The target is a STAS domain-containing protein from Streptomyces.

Target sequence: MNIITTLDGPTARISPRGEIDFDALPPLRAAADALPPQVTDVQWDLSHTPFMDIAGLHLLFGPGSGPRHRTTVTGLRDQPLWLLLTAADVNPAVFDLARLLPDVPPARFRPAAA

Starting antibody Fv, with heavy (HC) and light (LC) chains each numbered sequentially: VH: QVQLQESGPGLVKPSETLSLTCTVSGFSVSIRLWHWVRQAPGKGLEWLGVIASGGVTLYNTPFTSRLTISVDTSKNQFSLKLSSVTAADTAVYYCARGIGGTFAHWGQGTLVTVSS VL: EIVLTQSPDFQSVTPKEKVTITCRASQSAGNNLHWYQQKPDQSPKLLIKHASTLQSGIPSRFSGSGSGTDFTLTINSLEAEDAATYYCQQSLSYPVTFGQGTKLEIK

The predicted pose of the binder on its target:
Amino acid sequence: MNIITTLDGPTARISPRGEIDFDALPPLRAAADALPPQVTDVQWDLSHTPFMDIAGLHLLFGPGSGPRHRTTVTGLRDQPLWLLLTAADVNPAVFDLARLLPDVPPARFRPAAA
Amino acid sequence: QVQLQESGPGLVKPSETLSLTCTVSGFSVSIRLWHWVRQAPGKGLEWLGVIASGGVTLYNTPFTSRLTISVDTSKNQFSLKLSSVTAADTAVYYCARGIGGTFAHWGQGTLVTVSS
Amino acid sequence: EIVLTQSPDFQSVTPKEKVTITCRASQSAGNNLHWYQQKPDQSPKLLIKHASTLQSGIPSRFSGSGSGTDFTLTINSLEAEDAATYYCQQSLSYPVTFGQGTKLEIK
């Protein structure tokens, strides 16, 4: 899986290319874990993710997305958005979309430092 | 007891915008998922799209360029706008509340005819 | 997209008979398959949710079964008021889709 990470101050944008399934979780979690300590906000850019299964819920709401980082999502395609909407409808306390989907325009981004 | 009621013009000219409002009583429009479904005369049901709390929307593929669903929490209403209509958009339009993927609560439906 | 195909399209049935309507999904819908009744000039009415769960207020003569790609709605002793069009609907995958409908008439 190709993953592009860019930084803008305390915000990191992680942009996976392809489907999110359980085989995708280890490299995606590794990308988040590799972020510099000053990063407090992680934005998942899913504009190149046409599909995700329940692994996407584990990525976005599971351990490792918790209190260390504020997690948001942008660029949702139709199928991943439907998954999130239906998950939140079943359990809104666990799948809190208000925190995940910002009302504010995306922050500026720059390539991750080498 | 949750009730939904569609309202809006029953006649719309081709190329214009179809605009409908669903008034919700007995439940807050800020909770759950709110859907629009239509049915052409003598035909089956077609899902148009959904709006969730915070204004998040998802539209069925054929309608992504023409459909806008919005919510007005102060009036406890959600609305549909469908632009550039043709005779193919003539249908009964239903609003519905979604729960767990089901539609247990529907409006009575309103016929919208697209005609010169 | 999950296409739902109902069978039959139309059926004329005698009261008190057992009626079976099928819904076949083009790919698995799991148990996220629901059944509706629609009478002329009325909105759809939810009968069965999640393949087999009877909606509150629906008579027990209605039942649902199946999972994956093959689903069945059963009316055990048909009553005159059951004359209607019946639709299946899946909610597993975007977009939400309905079957083409099965019209039941009472003879």

All structures and effects on binding described here are computed predictions, not measurements.

Here is the prediction for HC L58R: binding is down. In CDR-H2, HC Leu58 lies against the target's helical residues Asp78, Leu81, Trp82 and Leu85. The mutant has no reliable pose, but a long, charged arginine plausibly suits this largely nonpolar patch less well.

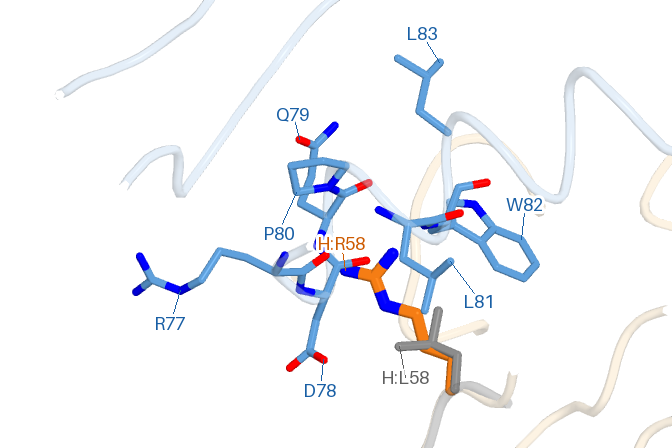
HC L58R overlaid on the earlier pose near target Asp78, Leu81 and Trp82, with the old side chain gray, the new orange and the target's residues blue. The close-ups each come from a single predicted structure, whose polar contacts are dashed; the text follows the consensus of the predictions, so the two can differ.

With HC L33R applied, predicted binding is reduced. HC Leu33, in CDR-H1, rests on target Leu85 and Asp89. Arginine could in principle pair with the aspartate, but the mutant cannot be placed with confidence. A nearby opposite charge may not repay the loss of a compact hydrophobic side chain.

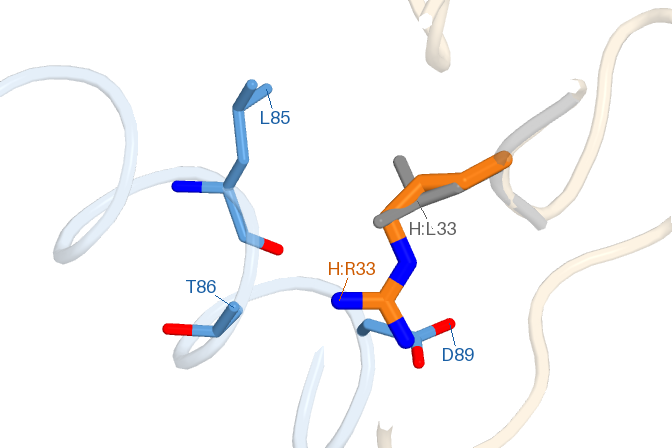
HC L33R overlaid on the earlier pose, beside target Leu85, Thr86 and Asp89.

With HC L33D + LC Y94W, the modelled complex seems more loosely bound. LC Tyr94, in CDR-L3, hydrogen-bonds to target Asp78 and packs against it and Trp82. Tryptophan lacks tyrosine's hydroxyl, while HC Asp33 could repel target Asp89. The pose is uncertain, and either mutation may be responsible.

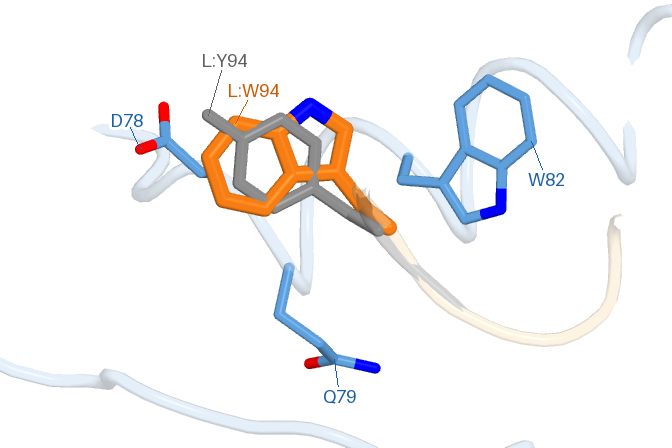
LC Y94W overlaid on the earlier pose, beside target Asp78, Gln79 and Trp82.

For HC R32Q + LC L92Q, the computed call is that binding is down. HC Arg32, in CDR-H1, forms a salt bridge with target Asp89 and a hydrogen bond to its backbone, whereas LC Leu92 only grazes target Trp82. Glutamine cannot form the salt bridge, but with paired mutations and no dependable pose, the cause stays open.

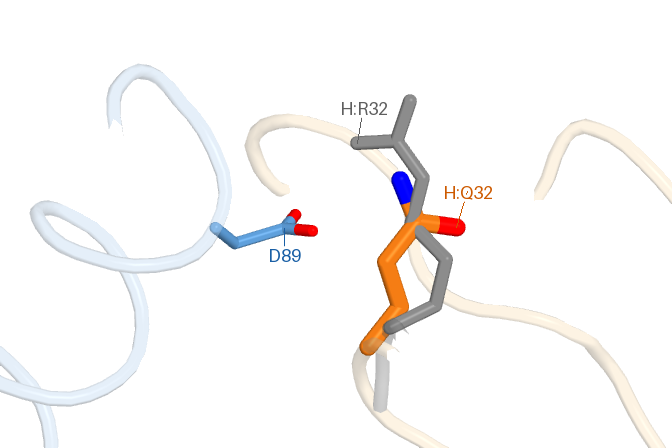
HC R32Q beside target Asp89.

With HC R32E applied, binding is expected to be roughly maintained. The pose shifts, and HC Glu32 gives up the bonds to target Asp89, merely brushing target Phe109. The contacts do not explain this tolerance, which cautions against calling the salt bridge essential. The starting design remains the incumbent.

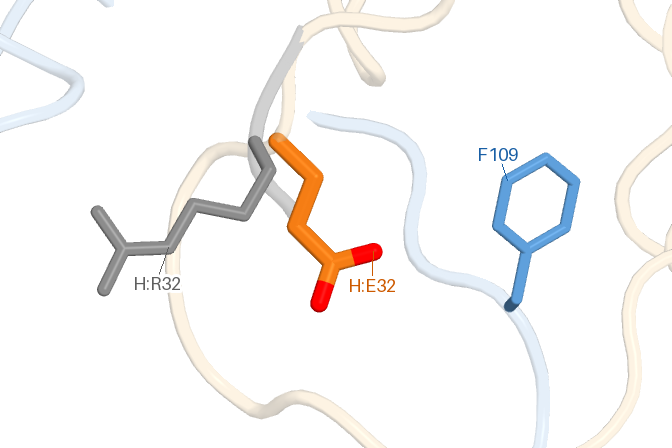
HC R32E near target Phe109, with the old binder overlaid on the new pose.

With LC S93M, the modelled complex seems more tightly bound. In CDR-L3, serine scarcely reaches target Trp82, while methionine settles against Phe51 in a target loop. Its flexible, nonpolar side chain suits an aromatic ring and probably extends the hydrophobic interface. This mutant becomes the incumbent.

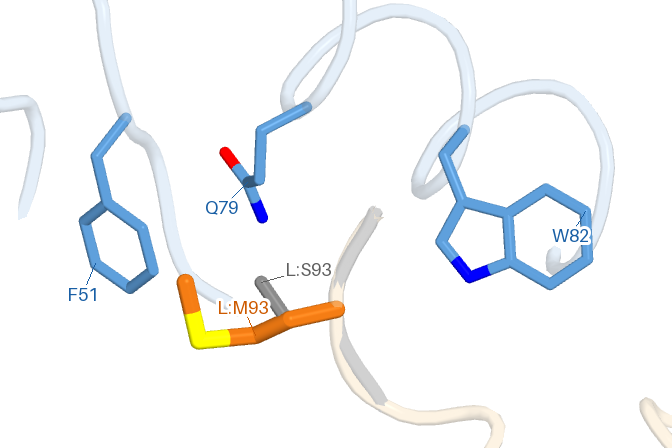
LC S93M near target Phe51, Gln79 and Trp82, with the old binder overlaid on the new pose.

Here is the prediction for HC V56I + LC V96P: binding is up. HC Val56 contacts target Leu81, and the larger isoleucine also reaches Leu85. LC Pro96 keeps valine's contact with target Trp82, and HC Leu33 gains one with target Thr86. Fuller packing along the helix is a likely cause, and both mutations pass into the incumbent.

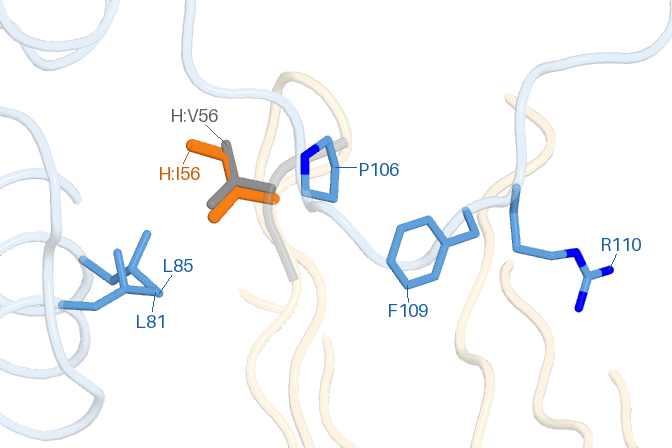
HC V56I among target Leu81, Leu85, Pro106, Phe109 and Arg110.

With HC G55F + LC S91L applied, predicted binding is greatly reduced. HC Gly55 has no lasting target contact, and LC Ser91 hydrogen-bonds to target Trp82 through its own backbone. Added bulk could crowd the interface or distort either binder loop, though no trustworthy pose is available to show it.

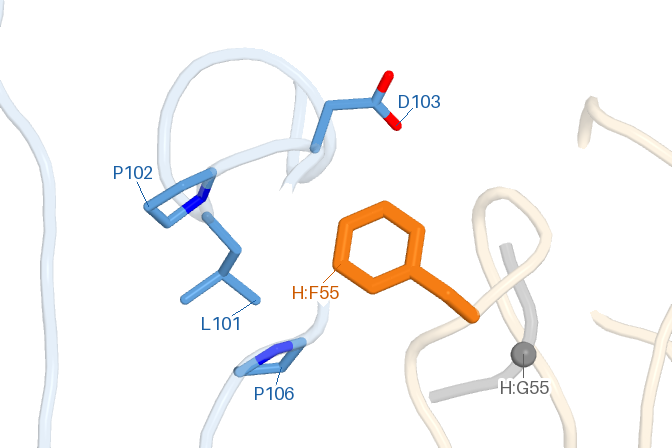
HC G55F near target Leu101, Pro102, Asp103 and Pro106.

With HC R32Y + LC S91V, the complex is predicted to be more loosely bound. HC Tyr32 only skims target Asp89, losing arginine's bonds. LC Val91 preserves the backbone hydrogen bond to target Trp82, and HC Leu33 picks up target Leu85. The lost bonds may matter in this pose, but a cost from valine cannot be excluded.

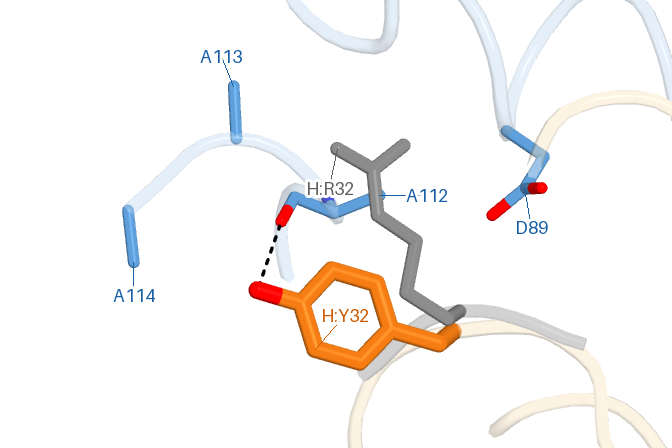
HC R32Y near target Asp89 and Ala112 to Ala114, with the old binder overlaid on the new pose.

For HC L58N, the computed call is that binding is sharply down. Asparagine hydrogen-bonds to target Asp78 and contacts Leu81 and Leu85, but loses leucine's hold on Trp82. The pose shifts, parting HC Leu33 from target Thr86 and HC Ile56 from target Leu85. The new hydrogen bond apparently cannot replace the nonpolar packing.

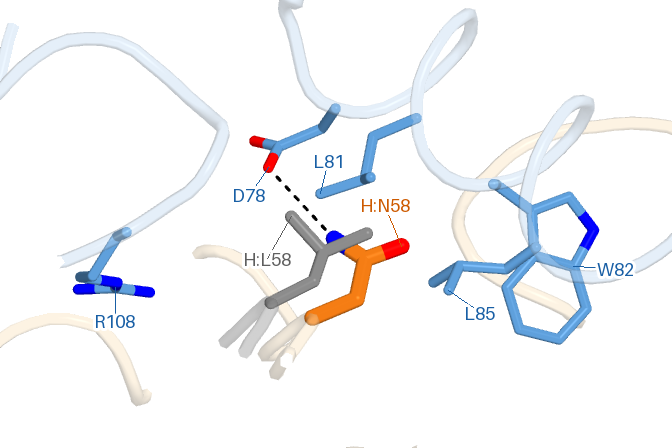
HC L58N among target Asp78, Leu81, Trp82 and Leu85.

With HC L33T + HC G98N applied, binding is expected to be much reduced. HC Thr33 trades target Thr86 for Leu85 and hydrogen-bonds to Asp89 through both side chain and backbone. HC Asn98, like the glycine it replaces in CDR-H3, hardly meets that aspartate. In the shifted pose, Asp89 still touches HC Arg32 but loses their salt bridge and its bond to the HC Gly100 backbone, while target Leu85 passes from HC Ile56 to HC Leu58. The new polar contacts seem to displace a better arrangement.

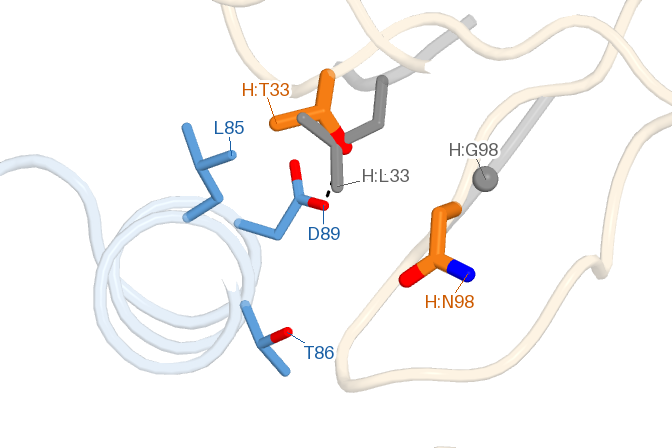
HC L33T + HC G98N beside target Leu85, Thr86 and Asp89.

With HC L58P + LC L92W, the modelled complex seems far more loosely bound. Proline replaces the leucine covering target Asp78, Leu81 and Trp82, and may strain the backbone. Tryptophan adds bulk where LC Leu92 lightly touches target Gln79 and Trp82. Without a reliable pose, both explanations remain conjecture.

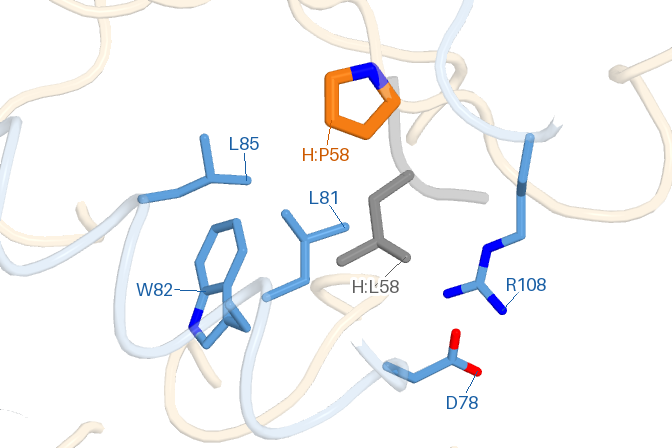
HC L58P among target Asp78, Leu81, Trp82 and Leu85.

Here is the prediction for HC S53R + LC Y94H: binding is up. HC Ser53, in CDR-H2, makes no stable contact, but arginine reaches a target loop, hydrogen-bonding to the Pro105 backbone and lying along Pro106 and Ala107. LC His94 retains tyrosine's packing against target Asp78, Gln79 and Trp82. The pose shifts, and HC Leu33 gains target Leu85. The added loop contact is a plausible cause, although neither mutation is tested alone. Both join the incumbent.

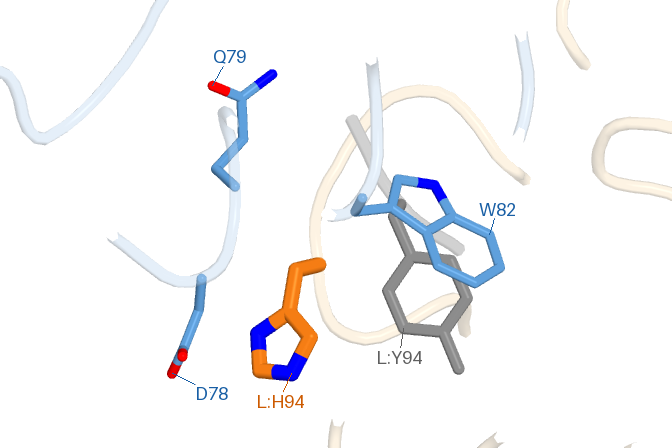
LC Y94H beside target Asp78, Gln79 and Trp82.

With HC L33Y + HC G101K applied, predicted binding is strongly reduced. HC Tyr33 keeps target Leu85 and Asp89 but loses Thr86. HC Lys101, replacing a glycine with only faint contacts, takes up Thr86 and bonds to Asp89 through its own backbone. As the pose shifts, HC Arg53 loses target Pro105 and Ala107, and HC Ile56 loses target Leu85. Bulk beside the helix may lever CDR-H2 out of place.

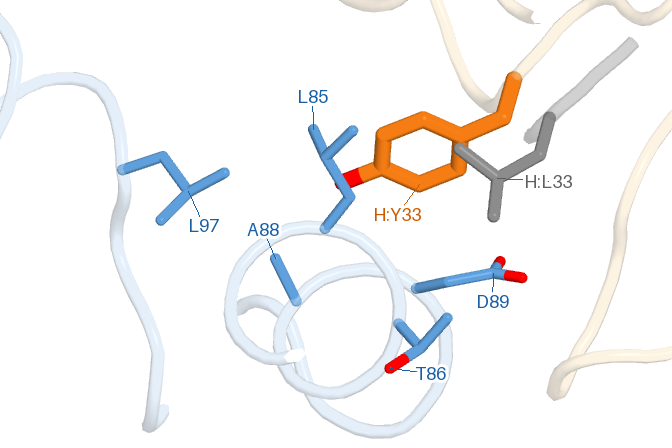
HC L33Y among target Leu85, Thr86, Ala88 and Asp89.

With HC R32G + LC P96V, the computed complex seems more loosely bound. Glycine forfeits arginine's bonds to target Asp89. The restored LC Val96 still meets target Trp82, but LC His94 loses target Gln79. Either mutation could contribute, and the incumbent stands.

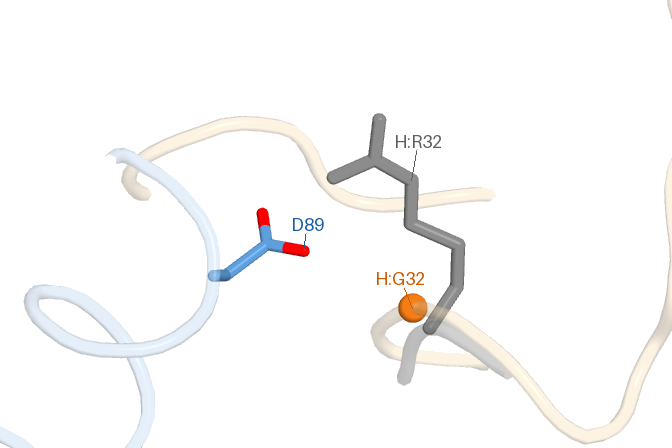
HC R32G beside target Asp89.

The best design carries HC S53R + HC V56I + LC S93M + LC Y94H + LC V96P. It is predicted to bind far better than the starting antibody, with a confidently modelled interface.

Final sequence: VH: QVQLQESGPGLVKPSETLSLTCTVSGFSVSIRLWHWVRQAPGKGLEWLGVIARGGITLYNTPFTSRLTISVDTSKNQFSLKLSSVTAADTAVYYCARGIGGTFAHWGQGTLVTVSS VL: EIVLTQSPDFQSVTPKEKVTITCRASQSAGNNLHWYQQKPDQSPKLLIKHASTLQSGIPSRFSGSGSGTDFTLTINSLEAEDAATYYCQQSLMHPPTFGQGTKLEIK

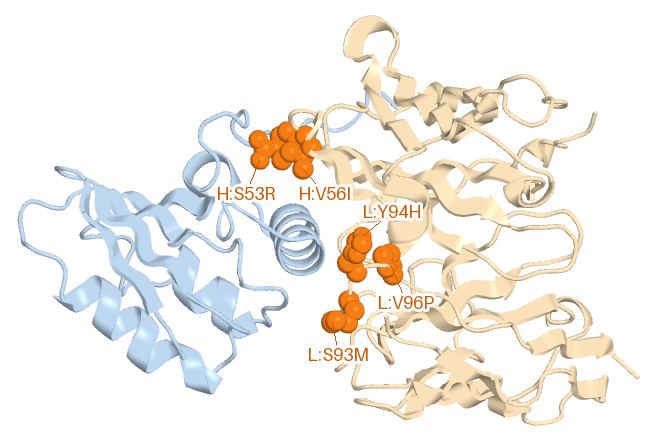
The final complex, with the target pale blue, the binder pale orange and side chains that differ from the start as orange spheres.

The predictions favor compact, mostly nonpolar cover for the target helix around Leu81, Trp82 and Leu85, with leucine at HC 33 and HC 58 and isoleucine at HC 56. Target Trp82 is further enclosed by HC His35, HC Trp47, a ring at LC 94 and proline at LC 96, and bonds to the LC Ser91 backbone. Target Asp89 is held by the HC Gly100 backbone and HC Arg32, although glutamate at HC 32 fares about as well in a shifted pose of the starting design.

At the edges, the predictions favor long side chains that reach target loops: methionine at LC 93 for Phe51 and, alongside LC His94, arginine at HC 53 for Pro105 to Ala107. They disfavor charged or polar replacements for HC Leu33 and HC Leu58, and new hydrogen bonds gained at the expense of existing contacts. On the weaker evidence of paired mutations, they also favor keeping HC Gly55, Gly98 and Gly101 and LC Ser91 small.